# Side-chain substitutions at a minibinder interface with ubiquitin-conjugating enzyme E2 C

A phenylalanine projects from a strand of ubiquitin-conjugating enzyme E2 C, between a methionine-rich helix and a lysine-bearing strand. A 72-residue, three-helix minibinder is modelled across this surface. All structures and binding effects here are computational predictions, and none is measured experimentally.

Target sequence: MSTQNIDPAASGARNKDMSDKGNKPKDTHSVSKRLQQELMSLMMSGETGVSAFPDGDNLFKWVGTLQGAEGTVYEGLKYKLTLDFPSSYPYTAPVVKFDTPIFHPNVDTNGNICLDILKEEWSALYTVKTILISIRSLLGEPNNNSPLNTHAAELWENQVAYKKLLLEKYKKDVTDKESS

Starting binder sequence: EEDEDDAFEFFIEFVDNIKDEDERRRIARRLKRYLKELEEDLEFFPDDERMRRRLERIMRRIRRLLRRLESQ

The two are predicted to dock like this:
Amino acid sequence: MSTQNIDPAASGARNKDMSDKGNKPKDTHSVSKRLQQELMSLMMSGETGVSAFPDGDNLFKWVGTLQGAEGTVYEGLKYKLTLDFPSSYPYTAPVVKFDTPIFHPNVDTNGNICLDILKEEWSALYTVKTILISIRSLLGEPNNNSPLNTHAAELWENQVAYKKLLLEKYKKDVTDKESS
Amino acid sequence: EEDEDDAFEFFIEFVDNIKDEDERRRIARRLKRYLKELEEDLEFFPDDERMRRRLERIMRRIRRLLRRLESQ
């Protein structure tokens, strides 16, 4: 009984490797407990520039936020994301989308994100914290080989022009949307 | 409706069982930083009344955890 680790963040995530993927029953109590532990882990992690919390009473839908890392063209910009957790979580990746409009090579106009850890490289060991950190890193290090936004991908090589257009779009699509 | 409450209850038990004062202080600092992050989210995204209410609710719960940690 006094057993594994009692760290709420690690108990579910550390037990498994990729070979266990896909055989776990869809037990919503087990998934809910895992997500509770992930929330606590995120809150106690000390990470800056990311946050997430359940969107209401449904623990299977969260709002995430991330701020562009210092030293990137996204520095000082903030974005909201939605995370939708399937009943098969953590054996199936959550559906993660940008809710705030973003100009980025790997994000389309609907907020869909092309990132390998959300698809073929998903692991049951990954957590909300891992996802948010990985997406934040993607902002400054896009994969320009198979973009969802070809204009952003082509412009990326010219960082001065990229940043200028990024800030103009952010002002128009995010900042000015609220003022009128 | 109760899943978020269950998570918070588990978190209360977790922090109540932390006996090491240095660890309690570290966790309190991390919770204060997370609280500041949520406060900045409120200021940055002021247009969403649903988000504001949800943020204020979880922030209130985090402040309750901080009071428990700091009262030792």

Each step makes substitutions in the running best, initially the starting binder, and is compared with it.

## The central phenylalanine and its flanks

In step 1, R30K/L55D is predicted to yield a far looser binder. Binder Arg30 originally hydrogen-bonds to the backbone of target Met44, while binder Leu55 rests on target Phe53. The variant cannot be placed reliably on the target. A carboxylate beside an aromatic ring seems more costly than exchanging positive side chains, but the pair does not separate these effects. Neither substitution is kept.

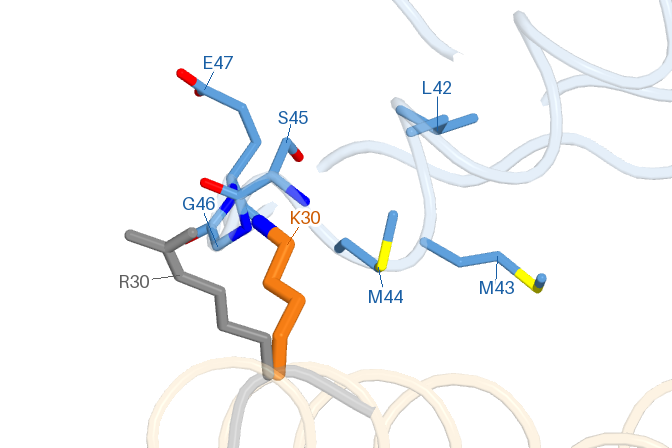
R30K, laid onto the earlier pose near target Met44, Ser45 and Gly46, with the old side chain gray, the new one orange and target residues blue. Dashes in these pictures mark polar contacts in a single prediction; some don't hold up in repeat predictions, and the text doesn't count them.

In step 2, predicted engagement of the target by the F45Q variant wanes sharply. Phe45, in the binder loop after helix 2, lies against target Lys78, Tyr79 and Lys80, whereas glutamine leaves no dependable model of the complex. The long hydrocarbon stems of the lysines probably suit a nonpolar partner better than an amide. Phe45 stays.

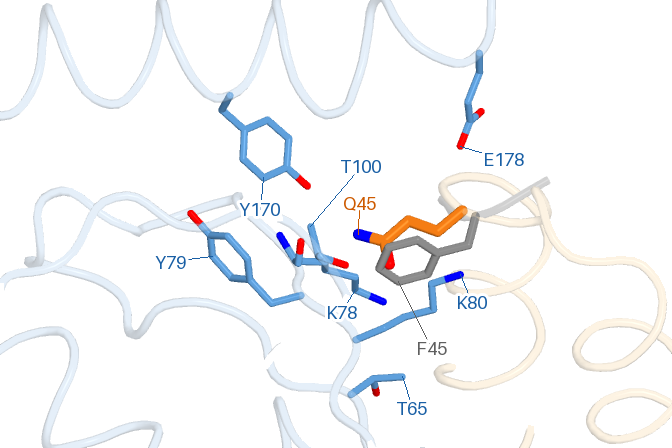
F45Q, laid onto the earlier pose beside target Lys78, Tyr79 and Lys80.

For R54I, in step 3, the computed binding verdict is favorable. Arg54 on binder helix 3 contacts target Gly56, while isoleucine instead meets Phe53 and Asp55, plausibly extending the nonpolar cover over the ring. Elsewhere, binder Glu4 no longer sits near the like charge of target Asp57, and binder Glu40 loses its salt bridge to target Lys78. R54I is carried forward.

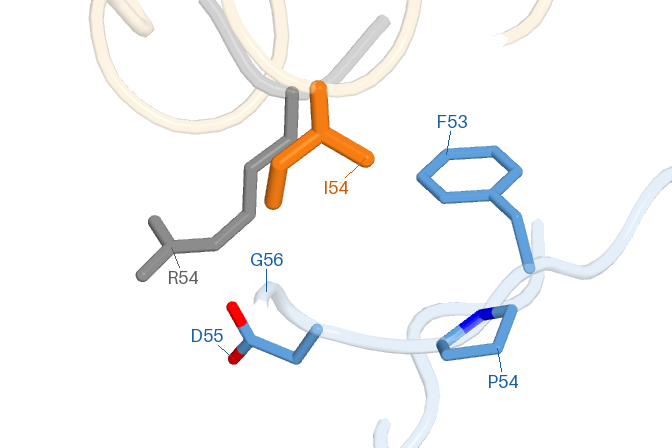
R54I with target Phe53, Pro54, Asp55 and Gly56.

## The methionine-rich helix and the lysine-bearing strand

Adding F8K/F14Y in step 4 should make binding weaker. On binder helix 1, Phe8 grazes target Met43, and lysine there finds no steady partner. Binder Tyr14 retains the contacts of Phe14 with target Met40 and Met44. Added polarity near the methionines may be responsible, although the contacts change too little to explain the result. Both substitutions are dropped.

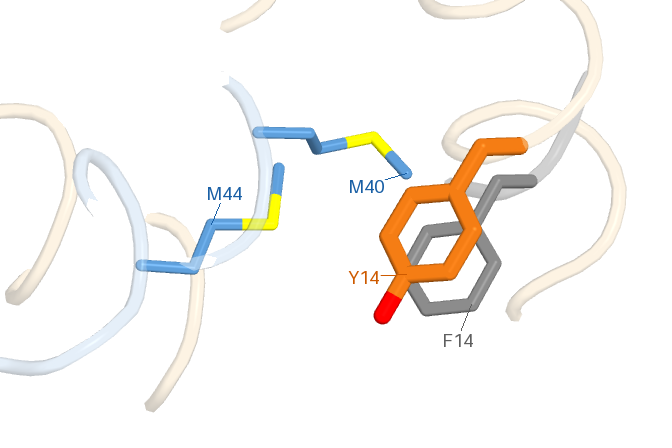
F14Y with target Met40 and Met44.

If Y34K/F45I were made, as modelled in step 5, binding would probably be severely compromised. Tyr34 on binder helix 2 lies against target Leu42, Met43 and Ser51 and hydrogen-bonds to the Ala52 backbone. No reliable pose emerges for the variant. Lysine is unlikely to replace both ring and hydroxyl, but branched isoleucine may also fit poorly against the target lysines. The running best is unchanged.

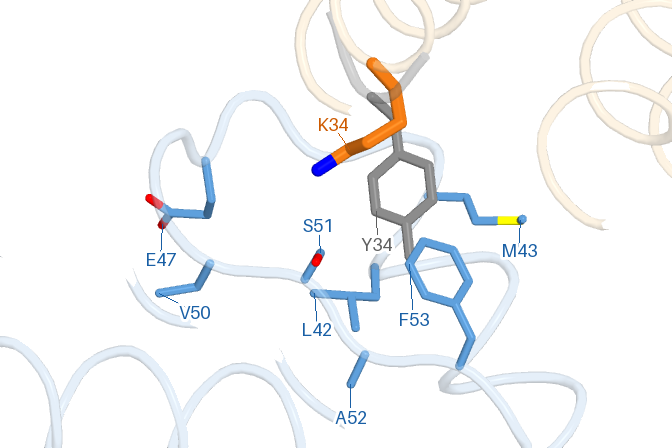
Y34K with target Leu42, Met43, Ser51 and Ala52.

F11H, applied in step 6, is expected to yield a looser binder. Binder Phe11 contacts target Met40 and Met43. Histidine keeps Met40, adds Leu39 and hydrogen-bonds to the Gln36 backbone, but gives up Met43, and binder Phe10 loses target Met40. The new hydrogen bond apparently does not repay the lost nonpolar packing, and Phe11 is retained.

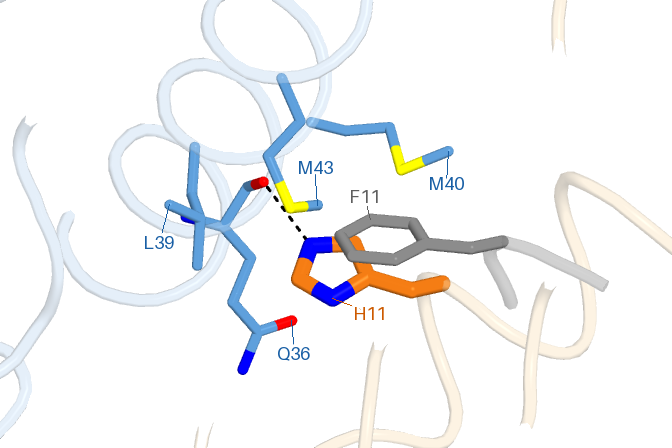
F11H with target Gln36, Leu39, Met40 and Met43.

In step 7, modelled engagement by the F11Y/L55Y variant falls steeply. Binder Phe11 and Leu55 normally cover the target methionines and Phe53, respectively, and with both tyrosines the binder has no trustworthy placement. A buried hydroxyl at position 11 or excess bulk at position 55 could account for this. The pair is discarded.

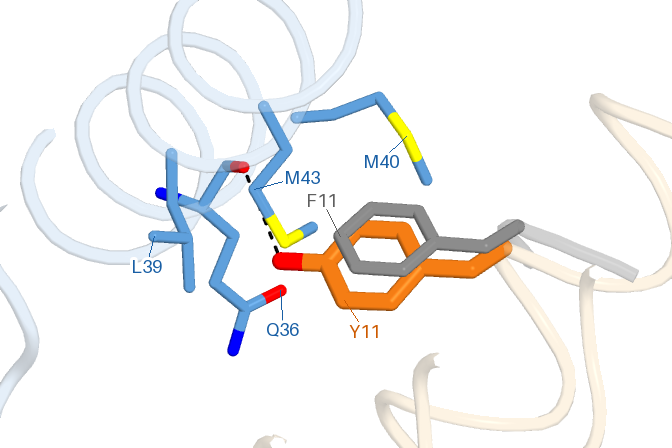
F11Y with target Gln36, Leu39, Met40 and Met43.

For F45L, in step 8, the predicted verdict is neutral. Binder Leu45 reaches only target Lys80, but its neighbor Phe44 gains target Tyr79 and Lys80, while binder Asp48 loses its salt bridge to Lys80. Set beside F45Q, this suggests that nonpolar character matters more here than aromaticity. The running best keeps Phe45.

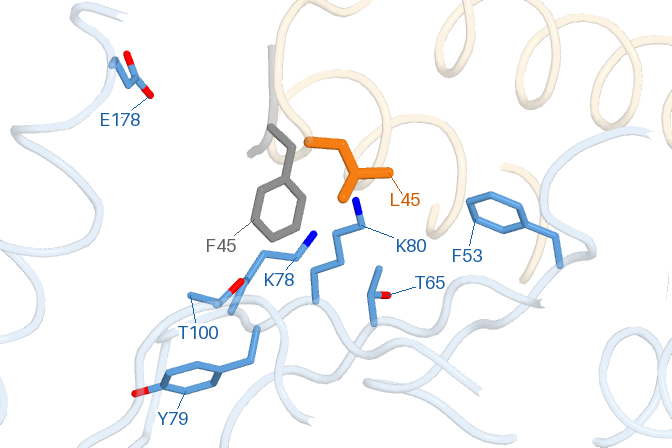
F45L with target Lys78, Tyr79 and Lys80.

## The target helix and its adjoining loop

Adding E37M/M51S in step 9 should make binding much weaker. Binder Glu37 touches target Thr48 and hydrogen-bonds to the Gly49 backbone, whereas methionine contacts Val50. Binder Met51 lies against target Lys80, whereas serine only brushes Asp55. Binder helix 1 also loses contacts with target Met40 and Met43, suggesting a wider shift that cannot be assigned to either substitution. Neither is kept.

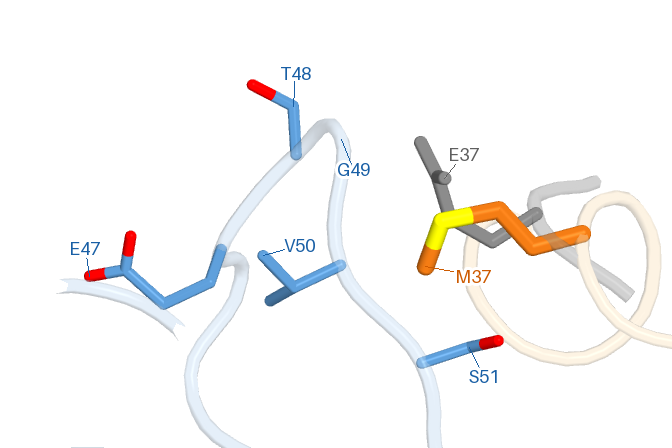
E37M with target Thr48, Gly49 and Val50.

With R30N/D47H, in step 10, binding would probably be improved. Binder Asn30 preserves arginine's hydrogen bond to the target Met44 backbone and its neighboring contacts. Binder Asp47 sits near the like charge of target Glu178, while histidine hydrogen-bonds to that residue's backbone and contacts both it and Ser179. Relief of repulsion is a plausible cause, though it is not isolated. Both substitutions join the running best.

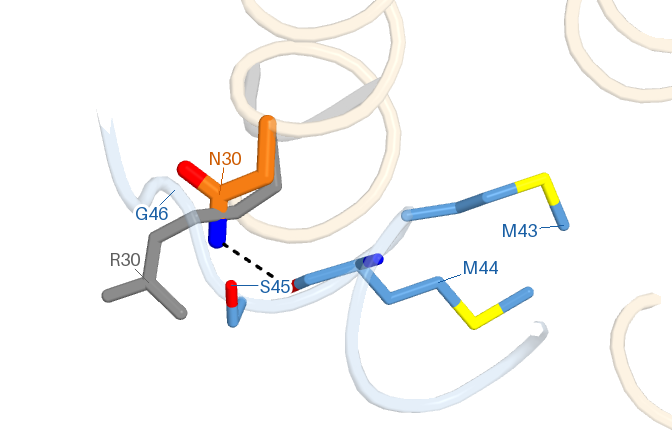
R30N with target Met44, Ser45 and Gly46.

L31Q, applied in step 11, is predicted to yield a far looser binder. Leu31 on binder helix 2 nestles against target Met43 and Met44. Glutamine trades that packing for a hydrogen bond to the Met43 backbone. As with F11H, a polar bond appears to be poor compensation for uncovering methionine side chains. Leu31 stays.

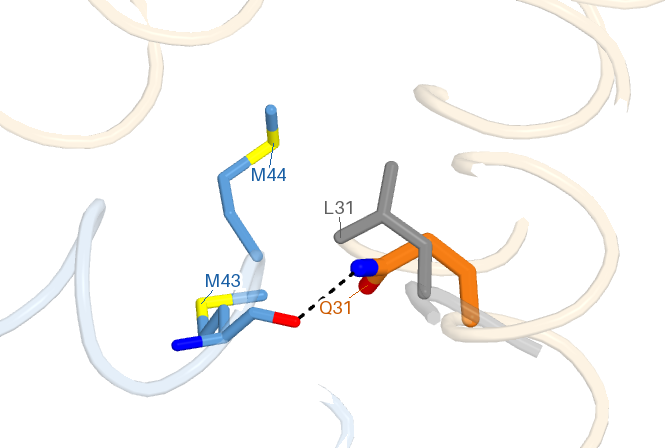
L31Q with target Met43 and Met44.

In step 12, computed engagement by the F14L/Y34W variant wanes greatly. Binder Leu14 keeps target Met40 but loses Met44. Binder Trp34 keeps target Met43 and reaches Leu39 and Phe53, forfeiting Leu42, Ser51 and the hydrogen bond to Ala52. The larger ring may fit poorly where tyrosine sits, although the shorter leucine could also contribute. The pair is dropped.

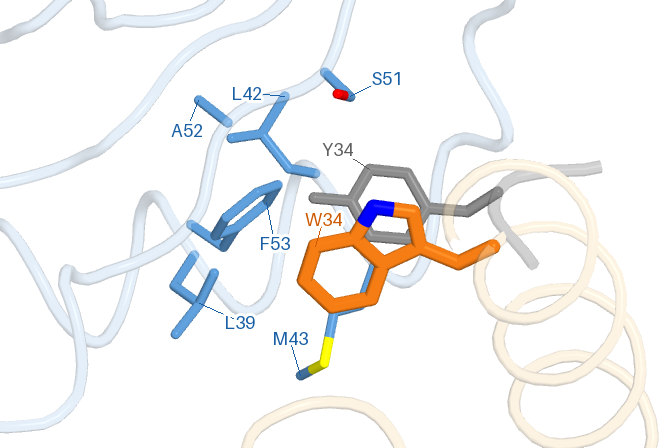
Y34W with target Leu39, Leu42, Met43, Ala52 and Phe53.

## The acidic target loop and the interface rim

For E1F, in step 13, the modelled verdict is neutral. Binder Glu1 has no steady partner, while phenylalanine contacts target Asp57. Binder Asp3 also gains target Leu59, and binder Tyr34 loses target Ser51. Contacts at a chain end may be too mobile to add much, and E1F is not adopted.

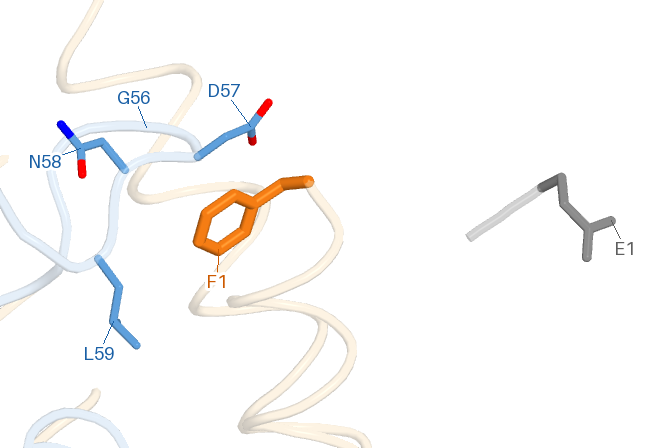
E1F near target Asp57 and Leu59, with the old binder laid onto the new pose.

Adding E4L/I27N in step 14 should make binding tighter. Binder Glu4 has no steady contact, whereas leucine lies against target Pro54 and Asp57 and forms a backbone-to-backbone hydrogen bond with Asp57. Binder Asn27 touches target Met44 as isoleucine does, although binder Phe14 loses that methionine. An uncharged residue probably approaches the acidic loop more easily, but neither substitution is tested alone. Both are carried forward.

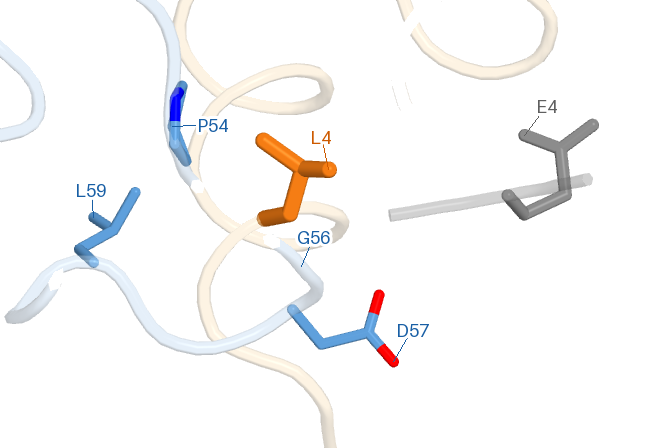
E4L near target Pro54 and Asp57, with the old binder laid onto the new pose.

If A7I/M51L were made, as in step 15, binding would probably be about the same. Binder Ile7 keeps alanine's contact with target Gln36 and adds Leu59, while binder Leu51 meets target Phe53 as methionine does. Binder Leu4, however, loses target Pro54 and its backbone hydrogen bond, so gains and losses may cancel. The running best stands.

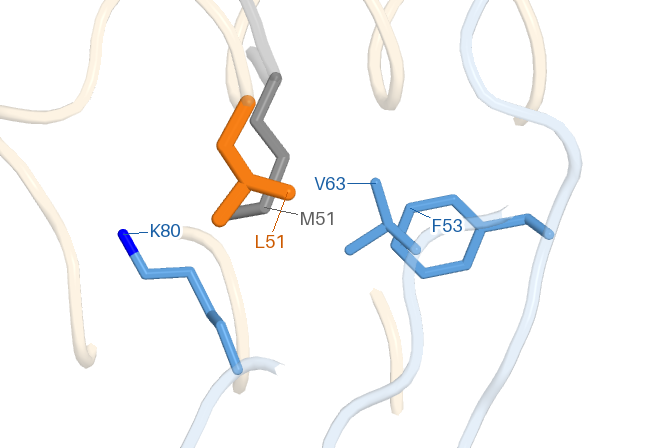
M51L with target Phe53, Val63 and Lys80.

E40S/L65M, applied in step 16, yields a binder predicted to be roughly equivalent to the running best. Binder Glu40 and Leu65 only skim target Lys78 and Met43, respectively. Serine hydrogen-bonds to that lysine, and the new methionine settles against Met43. These closer contacts bring no evident benefit, for reasons the contacts do not reveal, and neither substitution is retained.

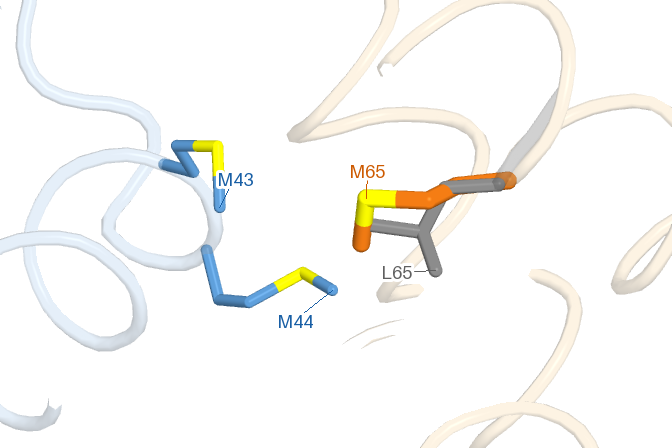
L65M with target Met43 and Met44.

In step 17, predicted engagement by the E1F/R33V variant persists essentially unchanged. Binder Phe1 this time finds no steady partner, like the glutamate it replaces. Binder Val33 touches target Gly46 just as arginine does, suggesting that this contact needs neither length nor charge. The pair is not adopted.

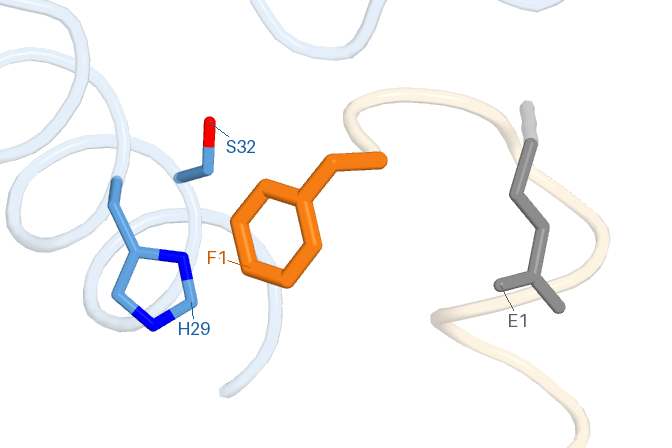
E1F with target His29 and Ser32, the old binder laid onto the new pose.

For R33I/D41M, in step 18, the computed verdict is neutral. Binder Ile33 maintains the contact with target Gly46. Binder Asp41 hydrogen-bonds to target Ser51 and Thr65 and forms a salt bridge with Lys78, whereas methionine lies along Thr65, Lys78 and Lys80. Binder Glu40 regains its salt bridge to target Lys78, which together with the new packing may offset the lost polar bonds. Neither substitution is kept.

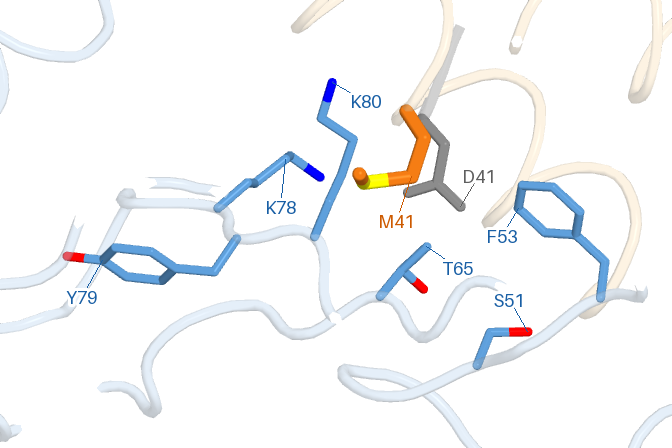
D41M with target Ser51, Thr65, Lys78 and Lys80.

## The whole interface

The best design overall comes from step 14 and carries E4L/I27N/R30N/D47H/R54I. It is predicted to bind far better than the starting binder, with a confidently modelled interface.

Final binder sequence: EEDLDDAFEFFIEFVDNIKDEDERRRNARNLKRYLKELEEDLEFFPHDERMRRILERIMRRIRRLLRRLESQ

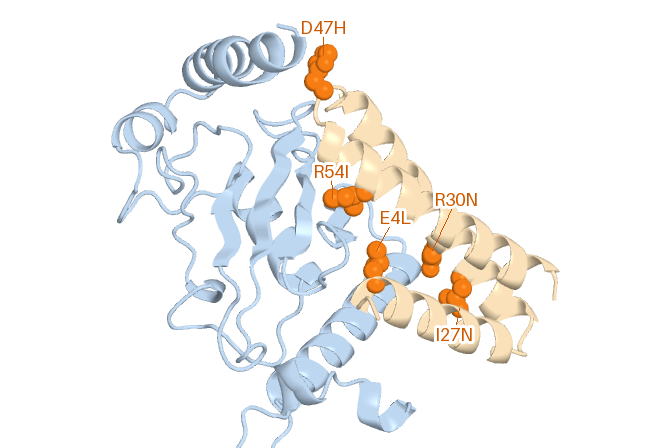
The final complex, with the target pale blue, the binder pale orange and side chains that differ from the start shown as orange spheres.

The predictions favor nonpolar cover over the target's methionines and Phe53. Binder Phe11 and Leu31 serve the patch formed by target Met40, Met43 and Met44, while binder Leu38, Met51, Ile54, Leu55 and Ile58 surround target Phe53. Between these patches, binder Tyr34 combines packing with a hydrogen bond to the target backbone. Both variants that replace it fare much worse, although each carries a second substitution. Against the target's lysine-bearing strand, binder position 45 favors a hydrophobic residue such as phenylalanine or leucine.

At the edges, the predictions favor designs without acidic side chains at binder positions 4 and 47, near target Asp57 and Glu178, though leucine and histidine each arrive there as half of a pair. Binder positions 1, 7, 33, 40, 41 and 65 tolerate the substitutions tried without clear gain. The main thing to avoid is a polar replacement at binder position 11, 31 or 45, which weakens predicted binding even where it adds a hydrogen bond.